Q: The target is a bacterial universal stress protein, with this sequence: MFQKILVAIDQSEISQQAFDEAITLAKATNANLMLIHVLSPFSQEYPSPVFPADPSYPGLQSEAIRVHLQQWEILEKQGIEFLKARADQAIAAGVSTEFTQSLGEPGQAICELARIWGAHLVIIGRRGYSGLQELLLSSVSNHVAHHAPCSVLIVQNPELPRTA

The starting minibinder has this sequence: GVEAILERYSRILREAAEARDRNGVLRAYYAMKRELRARDDATEDDFAYMRYIVHYYAARLRQLEAQ

Here is the predicted structure of the unmutated complex.
Amino acid sequence: MFQKILVAIDQSEISQQAFDEAITLAKATNANLMLIHVLSPFSQEYPSPVFPADPSYPGLQSEAIRVHLQQWEILEKQGIEFLKARADQAIAAGVSTEFTQSLGEPGQAICELARIWGAHLVIIGRRGYSGLQELLLSSVSNHVAHHAPCSVLIVQNPELPRTA
Amino acid sequence: GVEAILERYSRILREAAEARDRNGVLRAYYAMKRELRARDDATEDDFAYMRYIVHYYAARLRQLEAQ
């Protein structure tokens, strides 16, 4: 019985499908839902510092460092607002829901939270691939499948066409 | 103390980034987070600084990979 269900969330369509499936399952099993959104520090979408000098701990007073902190805080706040919107949707559907945002490698962060929170099931979406890439699984879903401390449900759109 | 933890991990992060070691950056992040959480005197500003230096060295690593 899945009393605690962890769902990995991003803005993709497959992630929305994974979230919808998680709500359906949580309702059927009277489970608690936890949503996680992971910000990868290596993503090209994350603001890069443009200066060459590394910051020191006392150097947080630098105006350039402060501006970059503000930019990163904006992205973190946007992710939290996204999580809140998803959590509100789940709560409106009658599911007890919490959320958290983590900085790190998505697969590692998902598995760490599953351990800490005591998840009984992790639900993640996988972008649809066909051919050789489908056989290899994405690095996130592969990592979670091998390292999660519990059952894993991978949601994939069976009708998603492959592009050449 | 807290300052010593942050200074030590800043060096570790720099070395990992210059070695293009993504796993090293992430290991340093998780280790630094664990050590700060164990301290009663770590503040929200200390955790904000931790996130900043991880972002800084992750971006530096990406820049070095592009060379």

A: Every structure and outcome here is a computer prediction, with no laboratory measurement behind it.

Q: In what direction, if any, would changing the binder's tyrosine 56 to leucine and alanine 58 to glutamate move binding?

A: Downward, by prediction. In helix 3, Tyr56 lies against the target's Pro49, Phe51 and Pro55 and hydrogen-bonds to its Pro52 backbone, while Ala58 meets target Pro41 and Phe42. The mutant has no reliable placement. Leucine cannot make that hydrogen bond, and glutamate brings charge to a nonpolar patch, so either could be responsible.

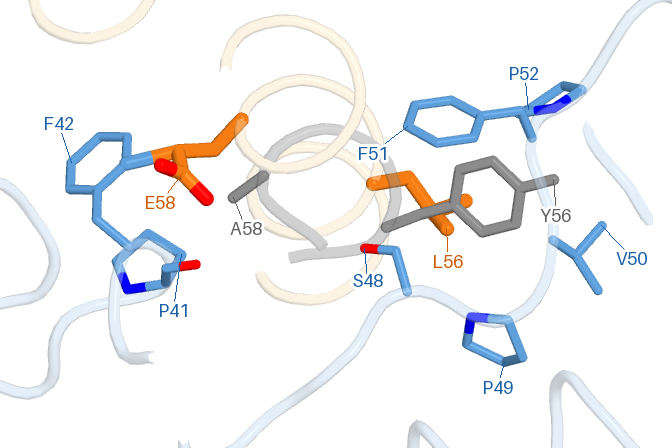
Tyrosine 56 to leucine and alanine 58 to glutamate near target Pro41, Phe42 and Phe51, with old side chains gray, new ones orange and target residues blue. Here and below, any dashes link polar atoms that lie close in one sampled model; the discussion ignores those that don't recur across predictions.

Q: Does arginine 51 to tyrosine, with tyrosine 52 to arginine, improve binding?

A: No, it is predicted to make binding worse. The binder's Arg51 forms a salt bridge with target Glu76, and its Tyr52 rests on target Pro55, Ile65 and Leu69. The swap leaves the docking uncertain, perhaps because it moves the positive charge away from an acid and toward hydrophobic residues.

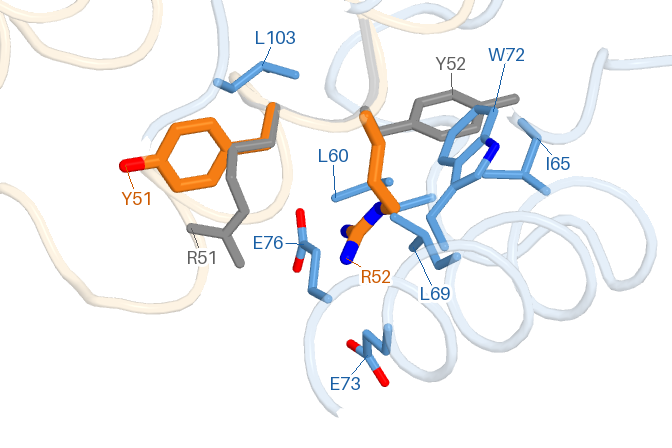
Arginine 51 to tyrosine and tyrosine 52 to arginine, overlaid on the incumbent's pose near target Ile65, Leu69 and Glu76.

Q: Rate alanine 58 to isoleucine plus arginine 62 to glutamate as a modification.

A: Harmful, most likely, according to the prediction. Both original residues touch target Phe42, and the mutant finds no convincing fit. Isoleucine may crowd the spot that alanine fills, or the charge reversal at 62 may be at fault.

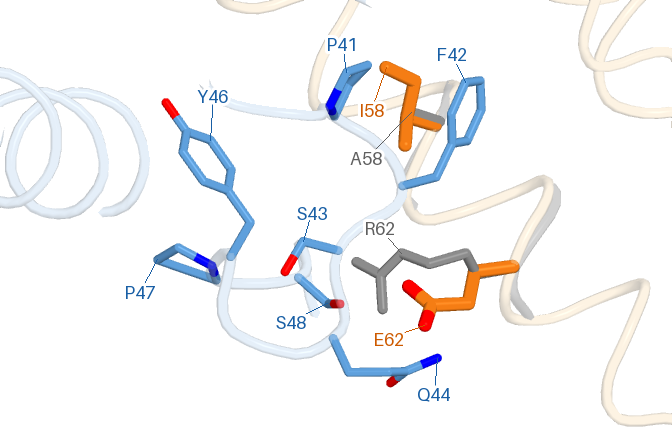
Alanine 58 to isoleucine and arginine 62 to glutamate, overlaid on the incumbent's pose beside target Pro41 and Phe42.

Q: Would glutamate 3 to aspartate and aspartate 46 to serine be worth keeping?

A: Not especially; predicted binding barely changes. These positions, in binder helices 1 and 3, make no consistent contact with the target before or after, which probably explains the indifference.

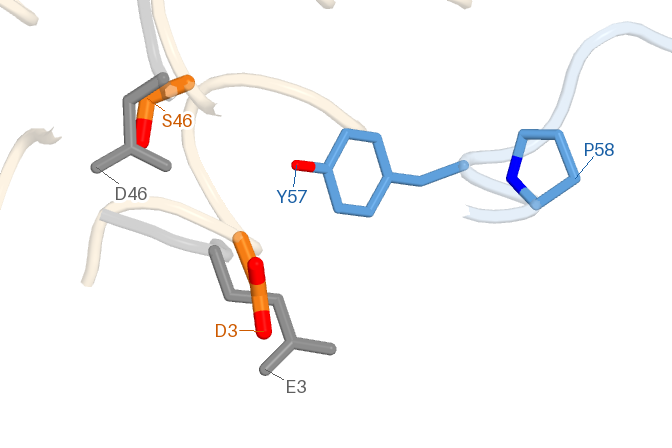
Glutamate 3 to aspartate and aspartate 46 to serine, shown with target Tyr57 and Pro58.

Q: Is valine 25 to alanine, with tyrosine 30 to asparagine, predicted to improve on the incumbent?

A: No, it is a step backward. In helix 2, Val25 presses on target Phe42 and Tyr30 on target Glu112. Both substitutions shrink the side chain, and the mutant cannot be placed with confidence. Lost packing is a plausible cause, though neither position can be singled out.

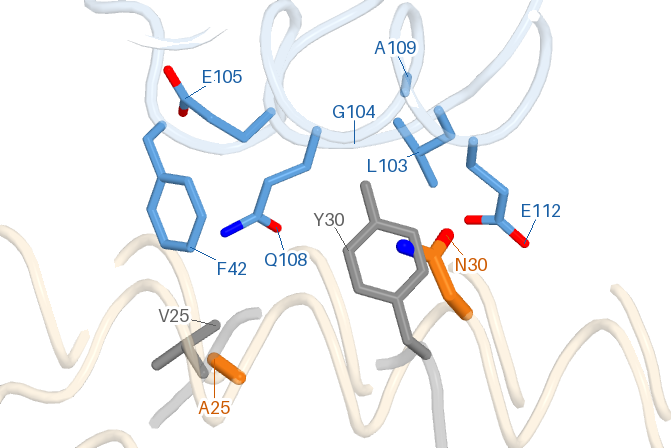
Valine 25 to alanine and tyrosine 30 to asparagine, with target Phe42 and Glu112.

Q: True or false: with arginine 22 to tryptophan and tyrosine 30 to phenylalanine, the binder falls short of the incumbent.

A: True, it is predicted to bind less well. Arg22 lies against target Phe42 and Tyr30 against target Glu112, but the mutant has no dependable binding position. Phenylalanine only drops a hydroxyl, so the bulky, rigid tryptophan is the likelier suspect.

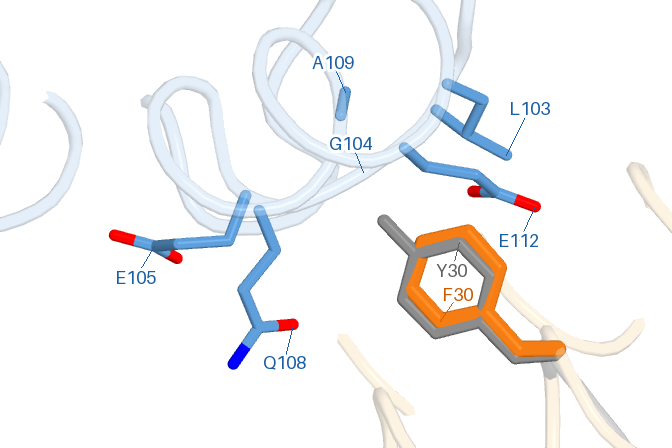
Tyrosine 30 to phenylalanine, overlaid on the incumbent's pose near target Leu103 and Glu112.

Q: Which way, if any, would tyrosine 30 to lysine and tyrosine 49 to glutamine move binding?

A: Neither way; predicted binding stays put. Lys30 only grazes target Glu112, and Gln49 gives up the tyrosine's hydrogen bond to the target's Ser56 backbone. Meanwhile, binder His55 gains packing and a hydrogen bond with target His68, which may compensate. Neither tyrosine looks essential, and the starting design remains the incumbent.

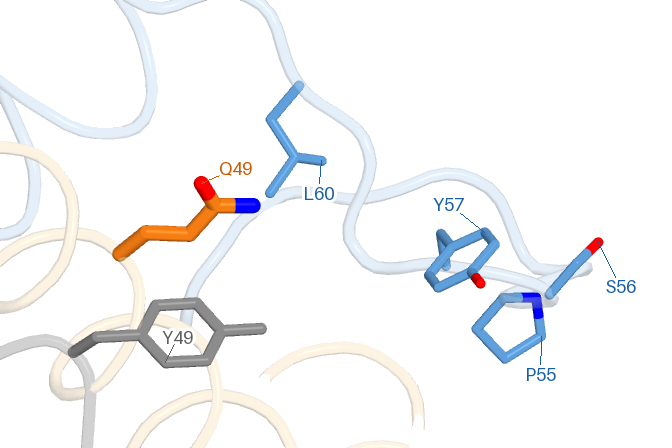
Tyrosine 49 to glutamine, with target Pro55, Ser56 and Tyr57.

Q: Does alanine 48 to leucine improve binding?

A: Yes, in the prediction. Ala48, in helix 3, hardly reaches target Leu69, whereas leucine settles against it. The longer nonpolar side chain probably fills a gap and buries more hydrophobic surface. This mutant becomes the incumbent.

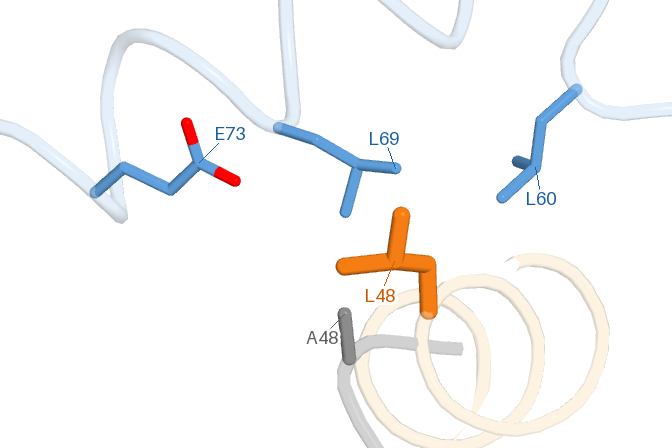
Alanine 48 to leucine, with target Leu60, Leu69 and Glu73.

Q: Rate tyrosine 57 to phenylalanine together with alanine 58 to valine.

A: Most likely harmful, as modelled. The binder's Tyr57 touches target Ala53, and its Ala58 sits against target Pro41 and Phe42. The mutant lacks a trustworthy docking. Glutamate, isoleucine and valine at 58 all appear in weaker mutants, suggesting little room there, although each comes with another substitution.

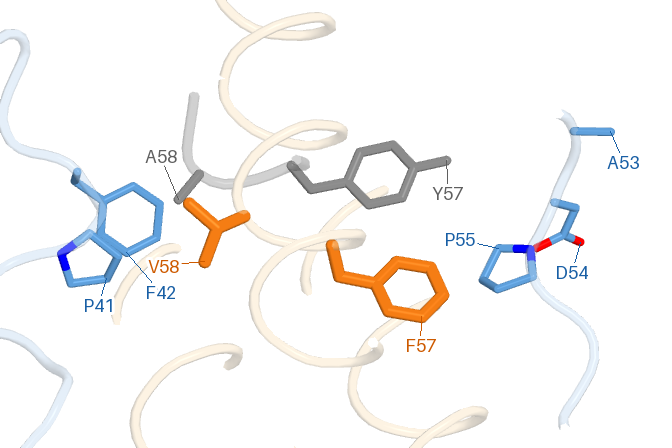
Tyrosine 57 to phenylalanine and alanine 58 to valine, with target Pro41, Phe42 and Ala53.

Q: Would tyrosine 49 to arginine and tyrosine 52 to isoleucine be worth adopting?

A: No, predicted binding declines. In the incumbent, Tyr49 leans on target Tyr57, while Tyr52 hydrogen-bonds to the target's Phe51 backbone and contacts its Phe51, Ala53, Ile65, His68 and Leu69. No clear placement emerges for the mutant. Removing both rings may take away too much support in this setting.

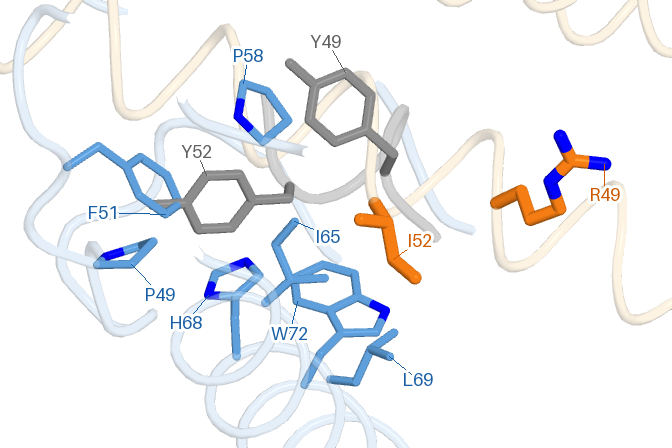
Tyrosine 49 to arginine and tyrosine 52 to isoleucine, with target Phe51, Ile65, His68 and Leu69.

Q: Is tyrosine 49 to arginine, with valine 54 to leucine, predicted to improve on the incumbent?

A: Yes, a large improvement. Arg49 trades the tyrosine's packing on target Tyr57 for hydrogen bonds to the backbone of target Pro55 and Leu60. Leu54 reaches target Leu103, which valine does not steadily touch in the incumbent. Binder Arg51 also gains a salt bridge to target Glu73, though binder Tyr56 loses some packing.

Arginine's long reach suits loop carbonyls, and leucine suits a nonpolar neighbor, so both may contribute. Both go forward in the new incumbent.

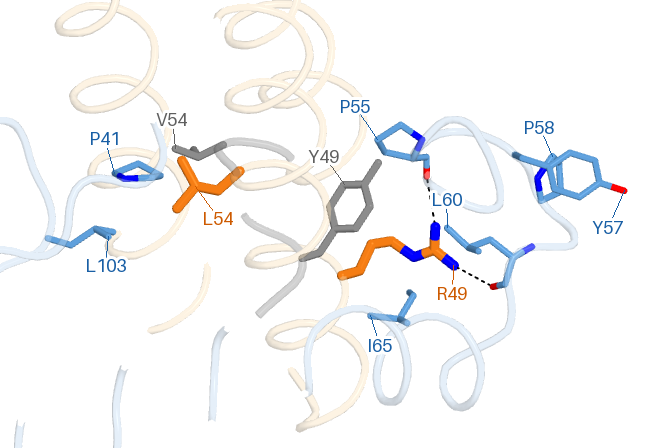
Tyrosine 49 to arginine and valine 54 to leucine, with target Pro55, Leu60 and Leu103.

Q: True or false: with tyrosine 30 to phenylalanine and tyrosine 52 to isoleucine, the binder falls short of the incumbent.

A: False; it is predicted to bind better. Phe30 keeps the tyrosine's packing on target Leu103 but loses its backbone hydrogen bond there. Ile52 replaces a broad set of contacts with packing on target Leu60 and Ile65. Helix 1 now engages, with Leu6 and Ser10 meeting target Tyr57 and Arg14 bonding to the target's Pro55 backbone. Binder Arg49 loses its backbone bonds, and binder Asp45 its salt bridge to target Arg66.

The smaller residue at 52 may let the target's loop settle differently. Each substitution also appears in an earlier, weaker mutant, so context seems to matter. This pair is carried forward.

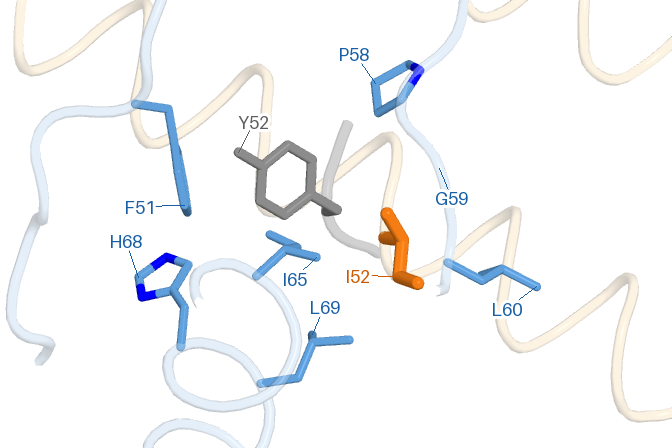
Tyrosine 52 to isoleucine, with target Phe51, Leu60 and Ile65.

Q: In what direction, if any, would asparagine 23 to glutamine move binding?

A: In none; the prediction is about level. Asn23, in helix 2, only brushes target Glu105 and Gln108. The longer glutamine touches target Gln108 and hydrogen-bonds to it, but such a bond may merely replace one with water. The incumbent stays.

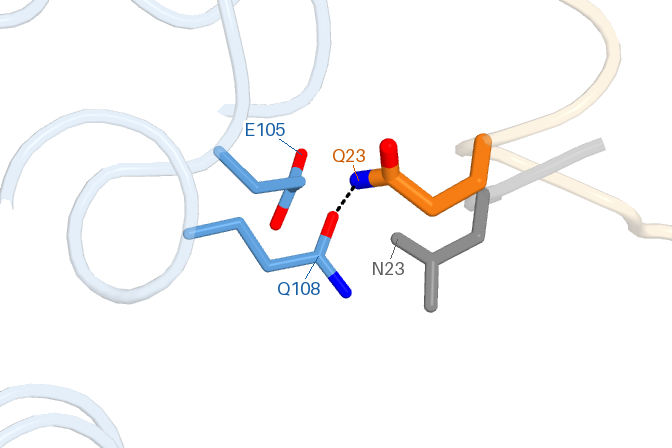
Asparagine 23 to glutamine, with target Glu105 and Gln108.

Q: Does arginine 62 to leucine improve binding?

A: No, predicted binding is far worse. Arg62 hydrogen-bonds to the backbone of target Pro41, Ser43 and Tyr46 and lies against target Phe42 and Ser48. Leucine keeps only the Phe42 contact, and binder Leu6, Arg14 and Arg49 lose interactions too. Arginine appears to anchor this loop by donating hydrogen bonds, which neither leucine nor the earlier glutamate side chain can do.

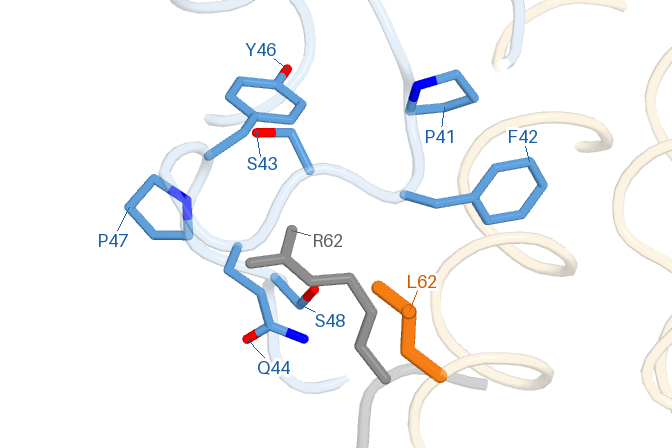
Arginine 62 to leucine, with target Pro41, Phe42, Ser43 and Tyr46.

Q: Rate arginine 14 to leucine plus isoleucine 53 to valine.

A: Very harmful, by prediction. Leu14 still touches target Pro55 but loses the arginine's bond to its backbone, while Val53, like isoleucine, contacts target Tyr57. Binder Tyr56 and Arg62 lose bonds to the backbone of target Pro52 and Pro41, respectively, and new contacts elsewhere do not make up for the damage. The missing arginine is a plausible cause, but the shorter valine may share the blame.

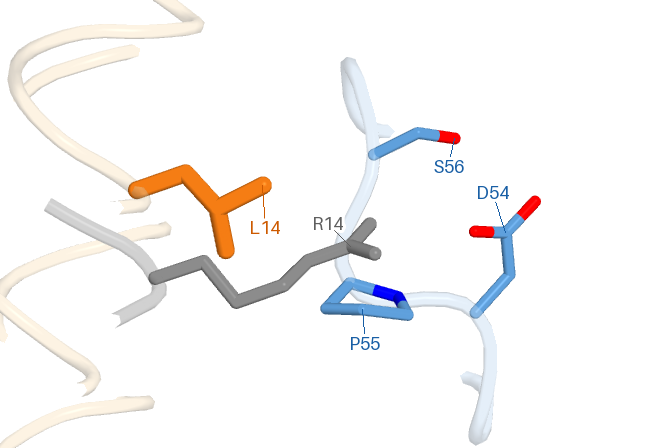
Arginine 14 to leucine, with target Asp54, Pro55 and Ser56.

Q: Would tyrosine 29 to arginine be worth keeping?

A: No, predicted binding falls sharply. Tyr29, in helix 2, covers target Leu103, and with arginine the binder has no credible placement. A flexible, charged side chain is probably a poor substitute for a ring on this hydrophobic spot.

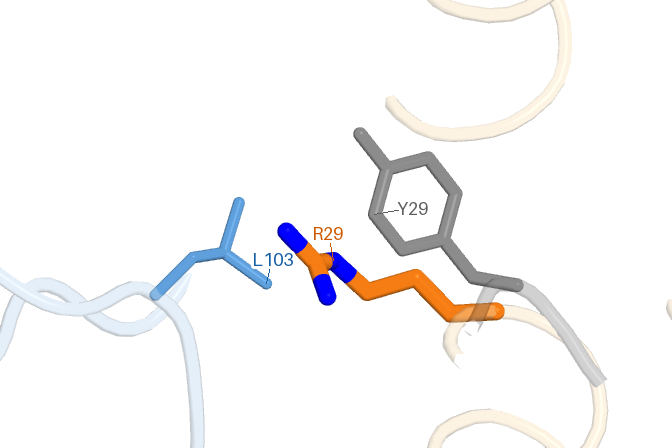
Tyrosine 29 to arginine, overlaid on the incumbent's pose beside target Leu103.

Q: Is arginine 49 to glutamate predicted to improve on the incumbent?

A: No, it is a step backward. Arg49 now hydrogen-bonds to target Tyr57 and packs against both it and target Leu60. Glutamate retains only the Tyr57 packing, and binder Arg14 and Arg62 each lose a bond to the target's backbone, despite small gains elsewhere. Tyrosine and glutamine are tolerated here earlier, so the negative charge or the shorter reach in this arrangement may be the problem.

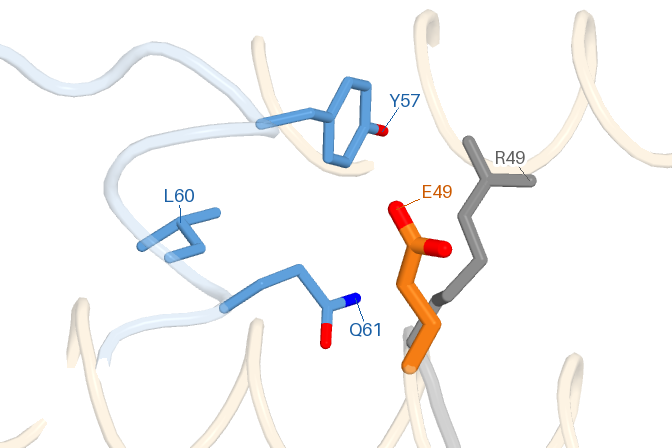
Arginine 49 to glutamate, with target Tyr57, Leu60 and Gln61.

Q: Which design comes out best overall?

A: The one carrying tyrosine 30 to phenylalanine, alanine 48 to leucine, tyrosine 49 to arginine, tyrosine 52 to isoleucine and valine 54 to leucine. It is predicted to bind far better than the start, with a confidently modelled interface.

Its sequence is: GVEAILERYSRILREAAEARDRNGVLRAYFAMKRELRARDDATEDDFLRMRIILHYYAARLRQLEAQ

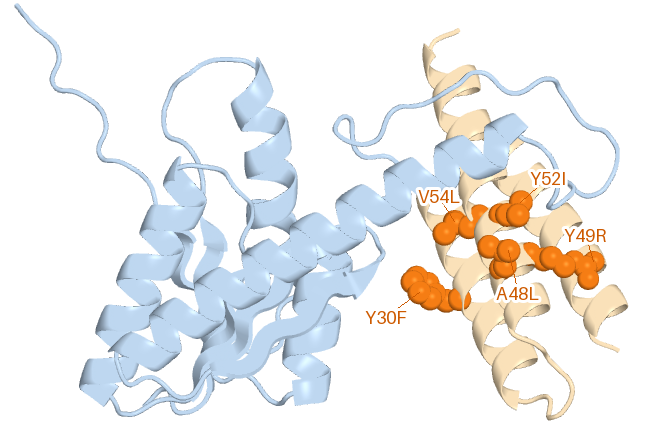
The final complex, with the target pale blue, the binder pale orange and side chains that differ from the start as orange spheres.

Q: What does this target want from a binder?

A: The predictions favor hydrophobic packing backed by hydrogen bonds to the target's long loop. The clearest evidence supports the binder's Arg62 for gripping the loop backbone, Tyr29 for covering target Leu103, Leu48 for nonpolar reach, and arginine over glutamate at 49.

Paired substitutions give more tentative support to binder Phe30 and Leu54 against target Leu103, Ile52 against target Leu60 and Ile65, and Arg14 bonding to target Pro55. They also favor retaining binder Arg22, Val25 and a small Ala58 around target Phe42, Tyr56 along the loop, and Arg51 opposite target Glu76.

The predictions argue against enlarging binder position 58, putting charge on the hydrophobic patches, or trading the backbone-bonding arginines for leucine. The changes at binder positions 3, 23 and 46 offer little, and a substitution that disappoints in one combination can still belong in another.